Q: An aspartate sits amid aromatic and other greasy side chains in a site on allophycocyanin subunit alpha-B from Nostoc sp. What suits a 74-residue minibinder to that site?

Target: TVISQVILQADDELRYPSSGELKSISDFLQTGVQRTRIVATLAENEKKIVQEATKQLWQKRPDFIAPGGNAYGERQRALCIRDFGWYLRLITYGVLAGDIEPIEKIGIIGVREMYNSLGVPVPGMVEAINSLKKASLDLLSSEDAAAAAPYFDYIIQAMS

Starting binder: DEELLEAIHRQLEGIPFGFFMKMILRHFVKRAPRMSDEQFERFERGFLRFAEAQGYDPETIEAVQELIRRLRSQ

Predicted structure:
């Protein structure tokens, strides 16, 4: 968190936190109620969000659920639902922390390494996360949606 | 050549991967003929990190590692 980062840097330099560093902590605290509300809403509505996200994705990419598609069949659709749930949970960790670091550390480094080794983006990944983003943000107030959006966008950027 | 592609396809369909990992693996199969040894090592390292985060069982991990070895030896 920003609190731990400020403390560790200040101790490494054998100094007190600067006024700018203390302002960063104050800003983090001021958003705490909003961040926990967003996480609670997304967690409580996980099934609804994932159902809506996959519905939208299948409408946009019917090839995914046709024979030969990545989500063809009952088993593959169930595994897709599980995956969307995992990404939603990962995003809530970032929102809670007010920092993309949990997202990167827990779930993106492995994906980023695989992407780097392939040399080109994997088709369809961005579309999937965009569907999850839309379904999630539609449940939030405009203010909360604006606060949550960057955490989805970080994943989208990493998959681009 | 056709037998190898069919075997890899069957192996992918038999592994309980989710939507995202299956997309990545299908793309990997297409890219494999153009990948260097260093790229194969990076891909495997990334896969293992992802598999740990997802809690994949050892049998699933081993199956993907075997797929990687087969494609690398082509």
């Amino acid at each position: 968190t920003v609190i731990s980062q400020v403390i560790l840097q200040a101790d490494d330099e054998l100094r007190y936190p600067s006024s700018g560093e203390l302002k960063s902590i104050s800003d983090f605290l001021q958003t705490g109620v909003q961040r926990t509300r967003i996480v609670a809403t997304l967690a409580e509505n996980e099934k609804k969000i994932v159902q809506e996200a996959t519905k939208q994705l299948w409408q946009k990419r019917p090839d995914f659920i046709a024979p030969g598609g990545n989500a063809y069949g009952e088993r593959q659709r169930a595994l897709c639902i599980r995956d969307f749930g995992w990404y939603l949970r990962l995003i809530t960790y970032g929102v809670l922390a007010g920092d993309i670091e949990p997202i990167e550390k827990i779930g993106i480094i492995g994906v980023r390494e695989m992407y780097n080794s392939l040399g080109v983006p994997v088709p369809g990944m961005v579309e999937a996360i965009n569907s999850l983003k839309k379904a999630s943000l539609d449940l939030l107030s405009s203010e909360d949606a604006a606060a949550a959006a960057p955490y989805f966008d970080y994943i989208i950027q990493a998959m681009s | 050549d056709e037998e190898l592609l069919e075997a890899i396809h069957r192996q992918l369909e038999g592994i309980p991967f989710g939507f995202f990992m299956k997309m990545i693996l299908r793309h990997f199969v297409k890219r494999a003929p153009r990948m260097s040894d260093e790229q194969f090592e990076r891909f495997e390292r990334g896969f293992l990190r992802f598999a740990e985060a997802q809690g994949y069982d050892p049998e699933t991990i081993e199956a993907v590692q075997e797929l990687i070895r087969r494609l690398r030896s082509q």

A: Each variant offers clues when compared with the running best. All structures and binding effects here are computed predictions, not laboratory measurements.

Q: What do the binder substitutions F17D and F20K do?

A: The variant is predicted to bind far worse. Binder F20, on helix 2, originally nestles among target F84, Y87, M125 and I129, while loop residue F17 only grazes the surface. Burying a charge is probably costly, but the new binder cannot be placed reliably, and neither substitution can be singled out.

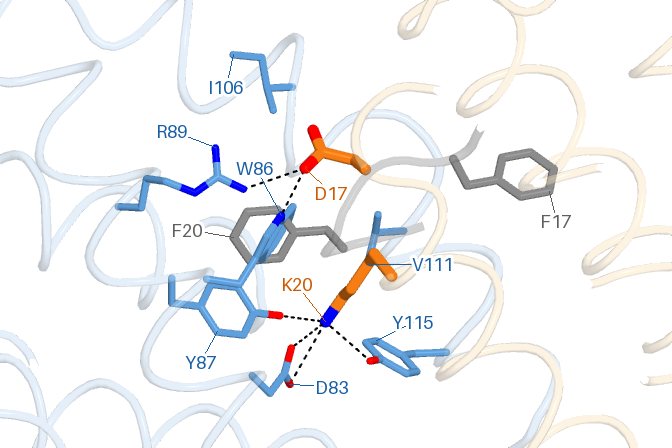
F17D and F20K with target D83, W86 and Y87, the old binder overlaid on the new pose; old side chains are gray, new ones orange and target residues blue. The close-ups each come from a single predicted structure, whose polar contacts are dashed; only those that persist from model to model count as bonds in the text.

Q: And F20I with I24L?

A: This is a better predicted binder and becomes the running best. Binder I20 keeps target Y87, M125 and a backbone hydrogen bond to D83, while L24 trades target M125 for M114. Binder E13 also gains a salt bridge to target R75. Reshaping these side chains while keeping them hydrophobic may seat the helix better.

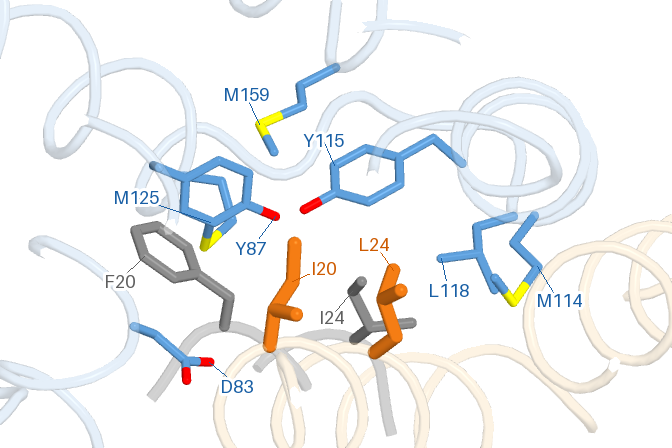
F20I and I24L among target Y87, M114, Y115 and M125.

Q: What about P16V and R49W?

A: The pair ranks lower. On helix 3, W49 lies against target I109 and G110 but cannot replace arginine's salt bridge to E113. Binder position 16 moves from target W86 to R75 and L79, and binder E13 loses its salt bridge too. The lost charge pairs may outweigh the new packing.

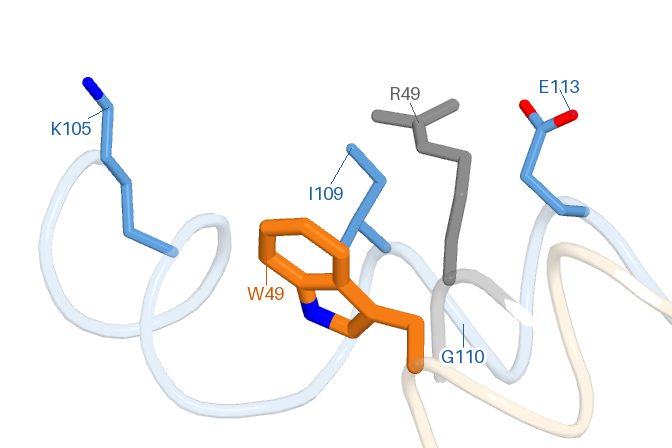
R49W beside target I109, G110 and E113.

Q: How do F19W and M23S fare?

A: Predicted binding is about the same, so neither is kept. Both new side chains hydrogen-bond to target N70, and W19 picks up the contact with target M125 that position 23 gives up. Gains and losses may cancel.

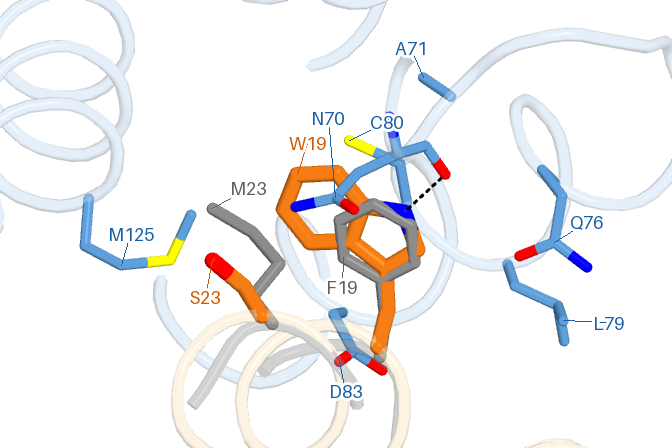
F19W and M23S near target N70, C80 and M125.

Q: What happens with L24Y and F50I?

A: They make a far poorer predicted binder. Both positions keep their neighbors, with Y24 adding target V111 and V122, and I50 adding target G110. The contacts do not explain so large a drop, though tyrosine's bulk and hydroxyl may fit this greasy patch badly.

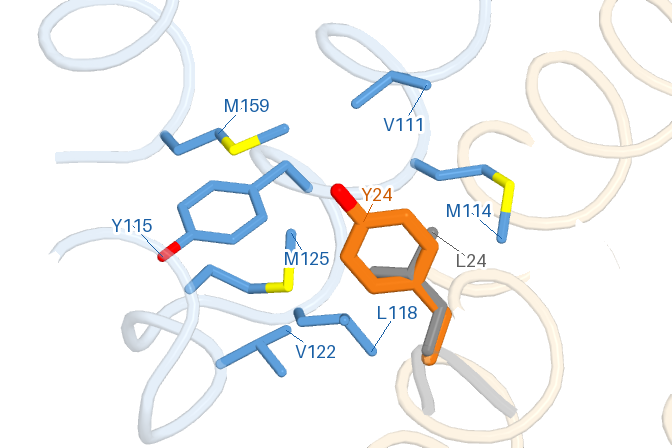
L24Y among target V111, M114, Y115 and V122.

Q: And E13D with M21L?

A: That variant is predicted to bind worse. The shorter D13 still pairs with target R75 but loses a hydrogen bond to Q76, and L21 still touches target M114. Binder I20 loses its hold on target D83 and Y87, so even conservative substitutions may disturb their surroundings.

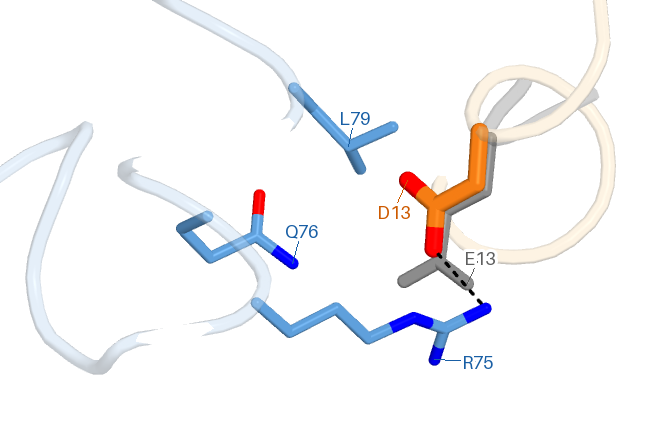
E13D beside target R75, Q76 and L79.

Q: What comes of F19L and R49Y?

A: The design ranks far lower. L19 keeps target C80 and D83 but no longer reaches N70, A71 or L79. Y49 only brushes the surface, without the salt bridge to target E113. Reduced packing and the missing charge could both contribute.

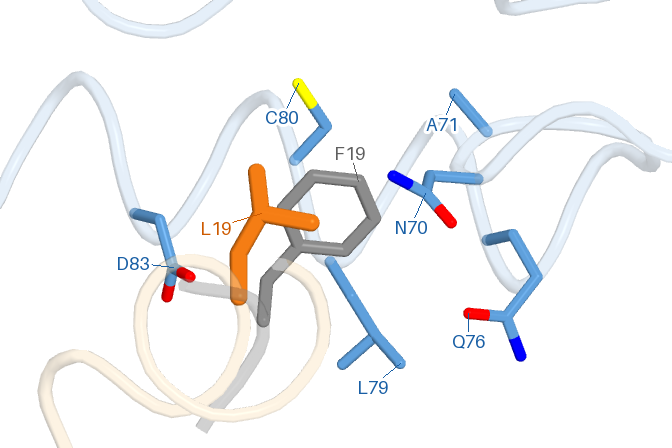
F19L with target N70, A71, L79, C80 and D83.

Q: How about F17P and R31F?

A: Predicted binding is far worse. In the running best, F17 rests against target W86, Y87 and G107, whereas proline makes just a backbone hydrogen bond to target R82. F31 stays beside target V120, but its ring cannot supply arginine's hydrogen bond to the L118 backbone. Either loss may matter.

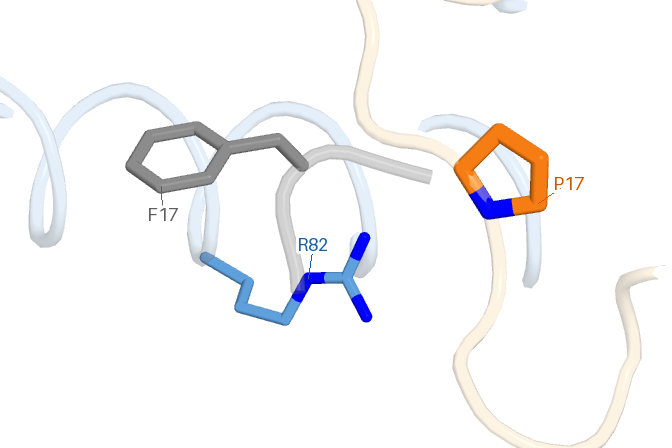
F17P near target R82, with the old binder overlaid on the new pose.

Q: What do M35L and Q54T change?

A: They give a poorer predicted binder. Loop residue L35 makes fuller contact with target L118, but T54 loses glutamine's hydrogen bond to the target I106 backbone. Threonine is plausibly too short to span that gap.

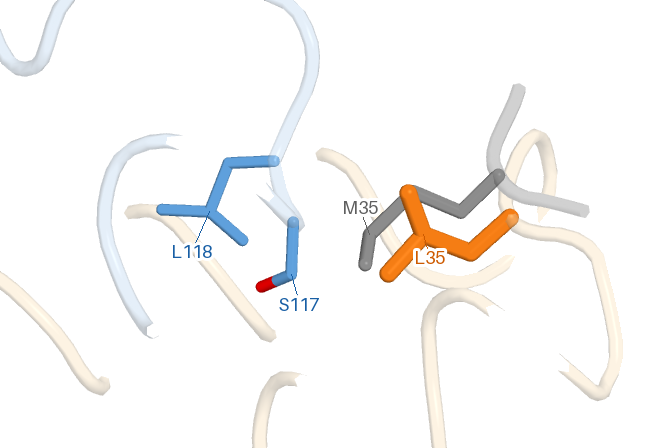
M35L beside target S117 and L118.

Q: And R26K with R31E?

A: The ranking is essentially unchanged, and the running best stays. K26 preserves a hydrogen bond to target N70. E31 still touches target V120 but loses the bond to the L118 backbone, suggesting that this bond is dispensable and that F17P may have been the larger problem in its pairing with R31F.

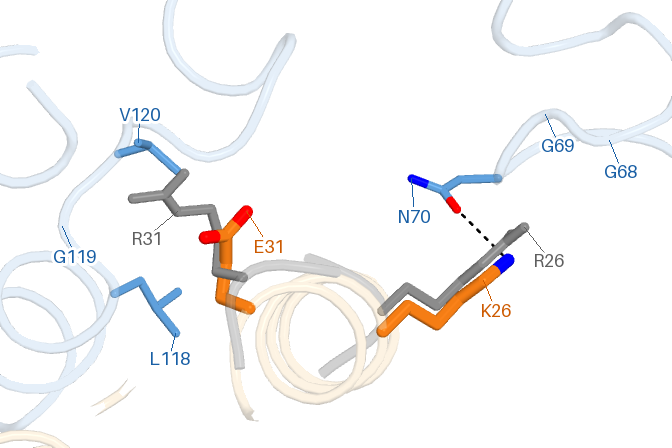
R26K and R31E with target N70, L118 and V120.

Q: What follows from H27K and R72A?

A: The variant is predicted to bind better, and both are carried forward. K27 keeps target L118 while releasing V122, and the backbone of binder G18 gains a hydrogen bond to target D83. Binder position 72, on helix 4, has no lasting target contact before or after. The source of the gain is unclear.

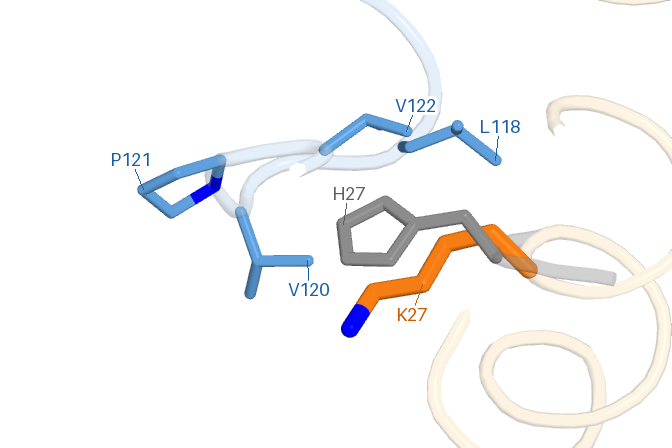
H27K near target L118, V120 and V122.

Q: What if F19L comes with K22R?

A: That combination ranks lower. R22 keeps the hydrogen bond to the target N70 backbone but touches Q76 without bonding to it. L19 gains target M125 yet again loses N70, A71 and L79, suggesting that leucine fills this space less well than a ring.

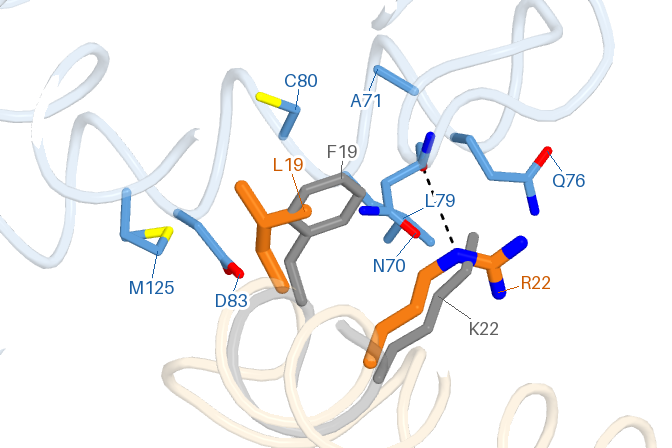
F19L and K22R among target N70, Q76, C80 and M125.

Q: How do M23F and F50Y turn out?

A: They are predicted to bind far worse, and the binder shifts on the target. Position 23 leaves target N70, G124 and M125 for L79, R82, D83 and W86. Y50 adds a hydrogen bond to the target I106 backbone, while binder E13 loses its salt bridge. The larger side chains may not fit the earlier arrangement.

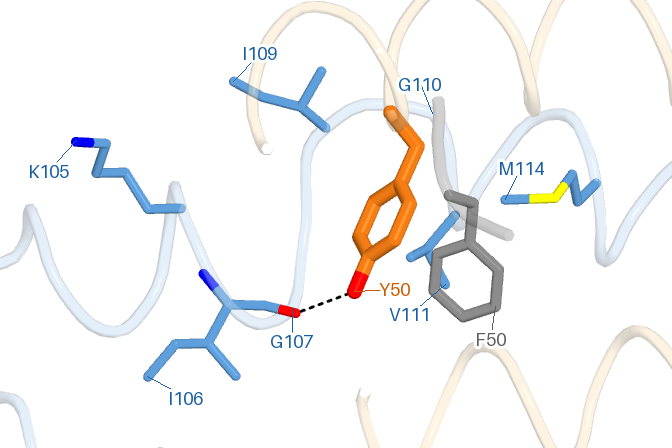
F50Y with target I106, I109, V111 and M114.

Q: And K27I with G46S?

A: The result is a much poorer predicted binder. I27 adds target V122, and S46 presses against target G110, E113 and M114, hydrogen-bonding to E113, where glycine hardly made contact. Meanwhile binder G18 and F19 lose contacts with target D83. Even a small side chain at 46 might wedge helix 3 outward, though K27I could share the blame.

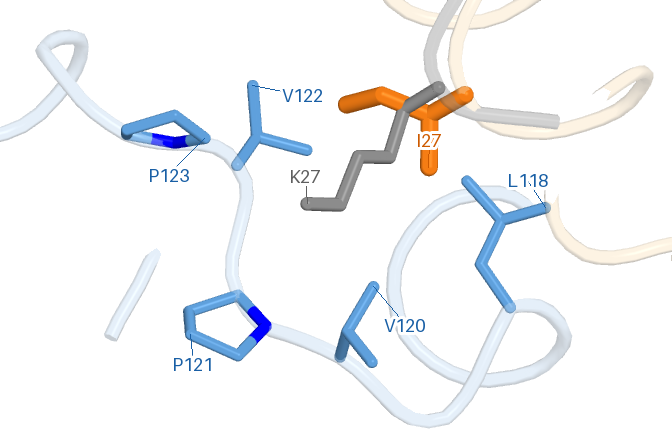
K27I beside target L118, V120 and V122.

Q: What about K22R with F28L?

A: This variant ranks higher and becomes the running best. R22 keeps lysine's hydrogen bonds to target N70 and Q76 and lies more fully against Q76. The smaller L28 still covers target L118, and binder I20 gains target V111 and Y115. Helix 2 may settle more snugly, but neither substitution is isolated.

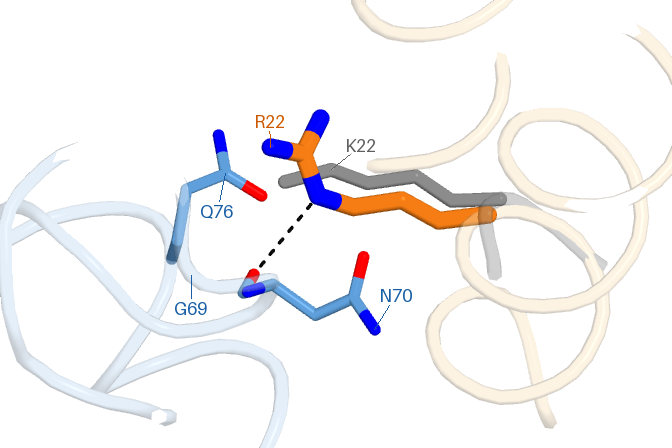
K22R with target G69, N70 and Q76.

Q: What do F17V and F19L do together?

A: Predicted binding holds about level, and neither is adopted. V17 gives up target W86, Y87, L90 and G107. L19 loses target A71, L79 and D83 but finds F64, while binder I20 picks up target Y87 and A128. This different seating may compensate, so the cost of losing a ring seems to depend on context.

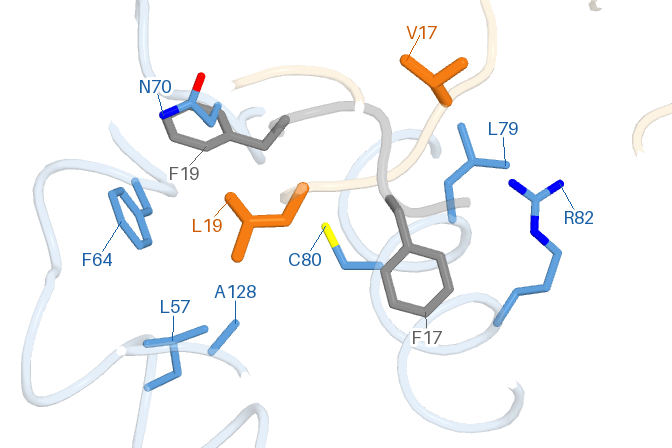
F17V and F19L with target F64, N70, C80 and R82, the old binder overlaid on the new pose.

Q: And F17V with R31E?

A: This pair is predicted to bind worse. V17 again leaves the target's W86 and Y87 patch, and E31 loses the hydrogen bond to target L118. Binder G18 also loses its bond to target D83. Since R31E is tolerated alongside R26K, F17V is the likelier cause.

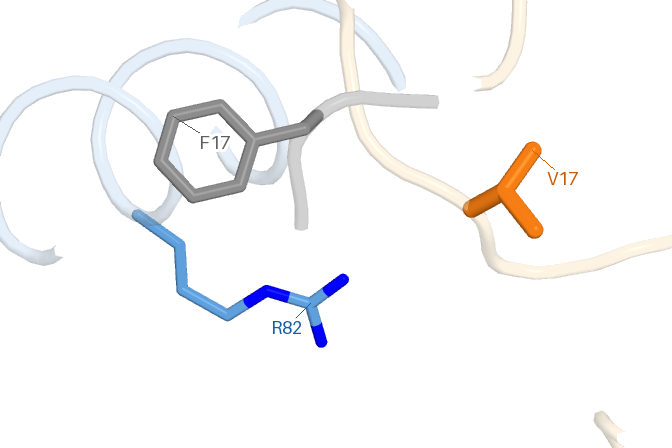
F17V near target R82, with the old binder overlaid on the new pose.

Q: Which design comes out best overall?

A: The one carrying F20I, K22R, I24L, H27K, F28L and R72A. It is predicted to bind far better than the start, with a confidently modelled interface.

Final binder: DEELLEAIHRQLEGIPFGFIMRMLLRKLVKRAPRMSDEQFERFERGFLRFAEAQGYDPETIEAVQELIRRLASQ

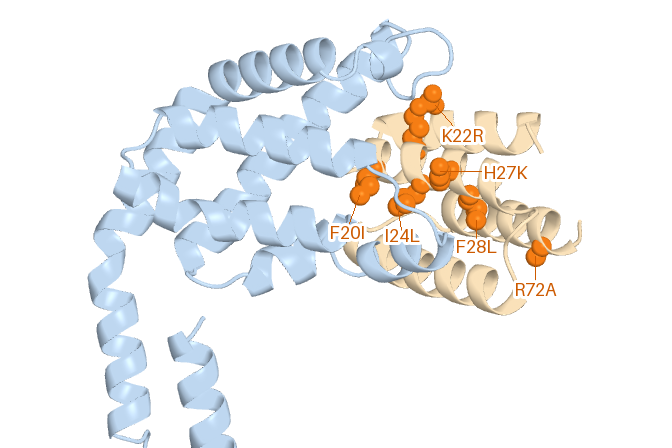
The final complex, with the target pale blue, the binder pale orange and side chains that differ from the start as orange spheres.

Q: So what does this target want from a binder?

A: The predictions favor a helix whose first backbone groups, at binder G18 and F19, hydrogen-bond to that aspartate, target D83. Around it they generally favor aromatic rings: binder F17 against target W86 and Y87, and binder F19 against target L79 and C80. Medium-sized hydrophobic residues at binder 20, 21, 23, 24 and 28 cover target M114, Y115, L118 and M125, supported by binder F43 and F50.

At the rim, they favor long polar side chains: binder R22 and R26 near target N70, binder R45 and R49 paired with target E113, and binder Q54 reaching the target I106 backbone.

Because the substitutions come in pairs, the cautions are tentative. Avoid charges at binder 17 and 20, extra bulk at 23, 24 and 46, and loss of the positive charge at 49. Added contacts alone do not make a better predicted binder.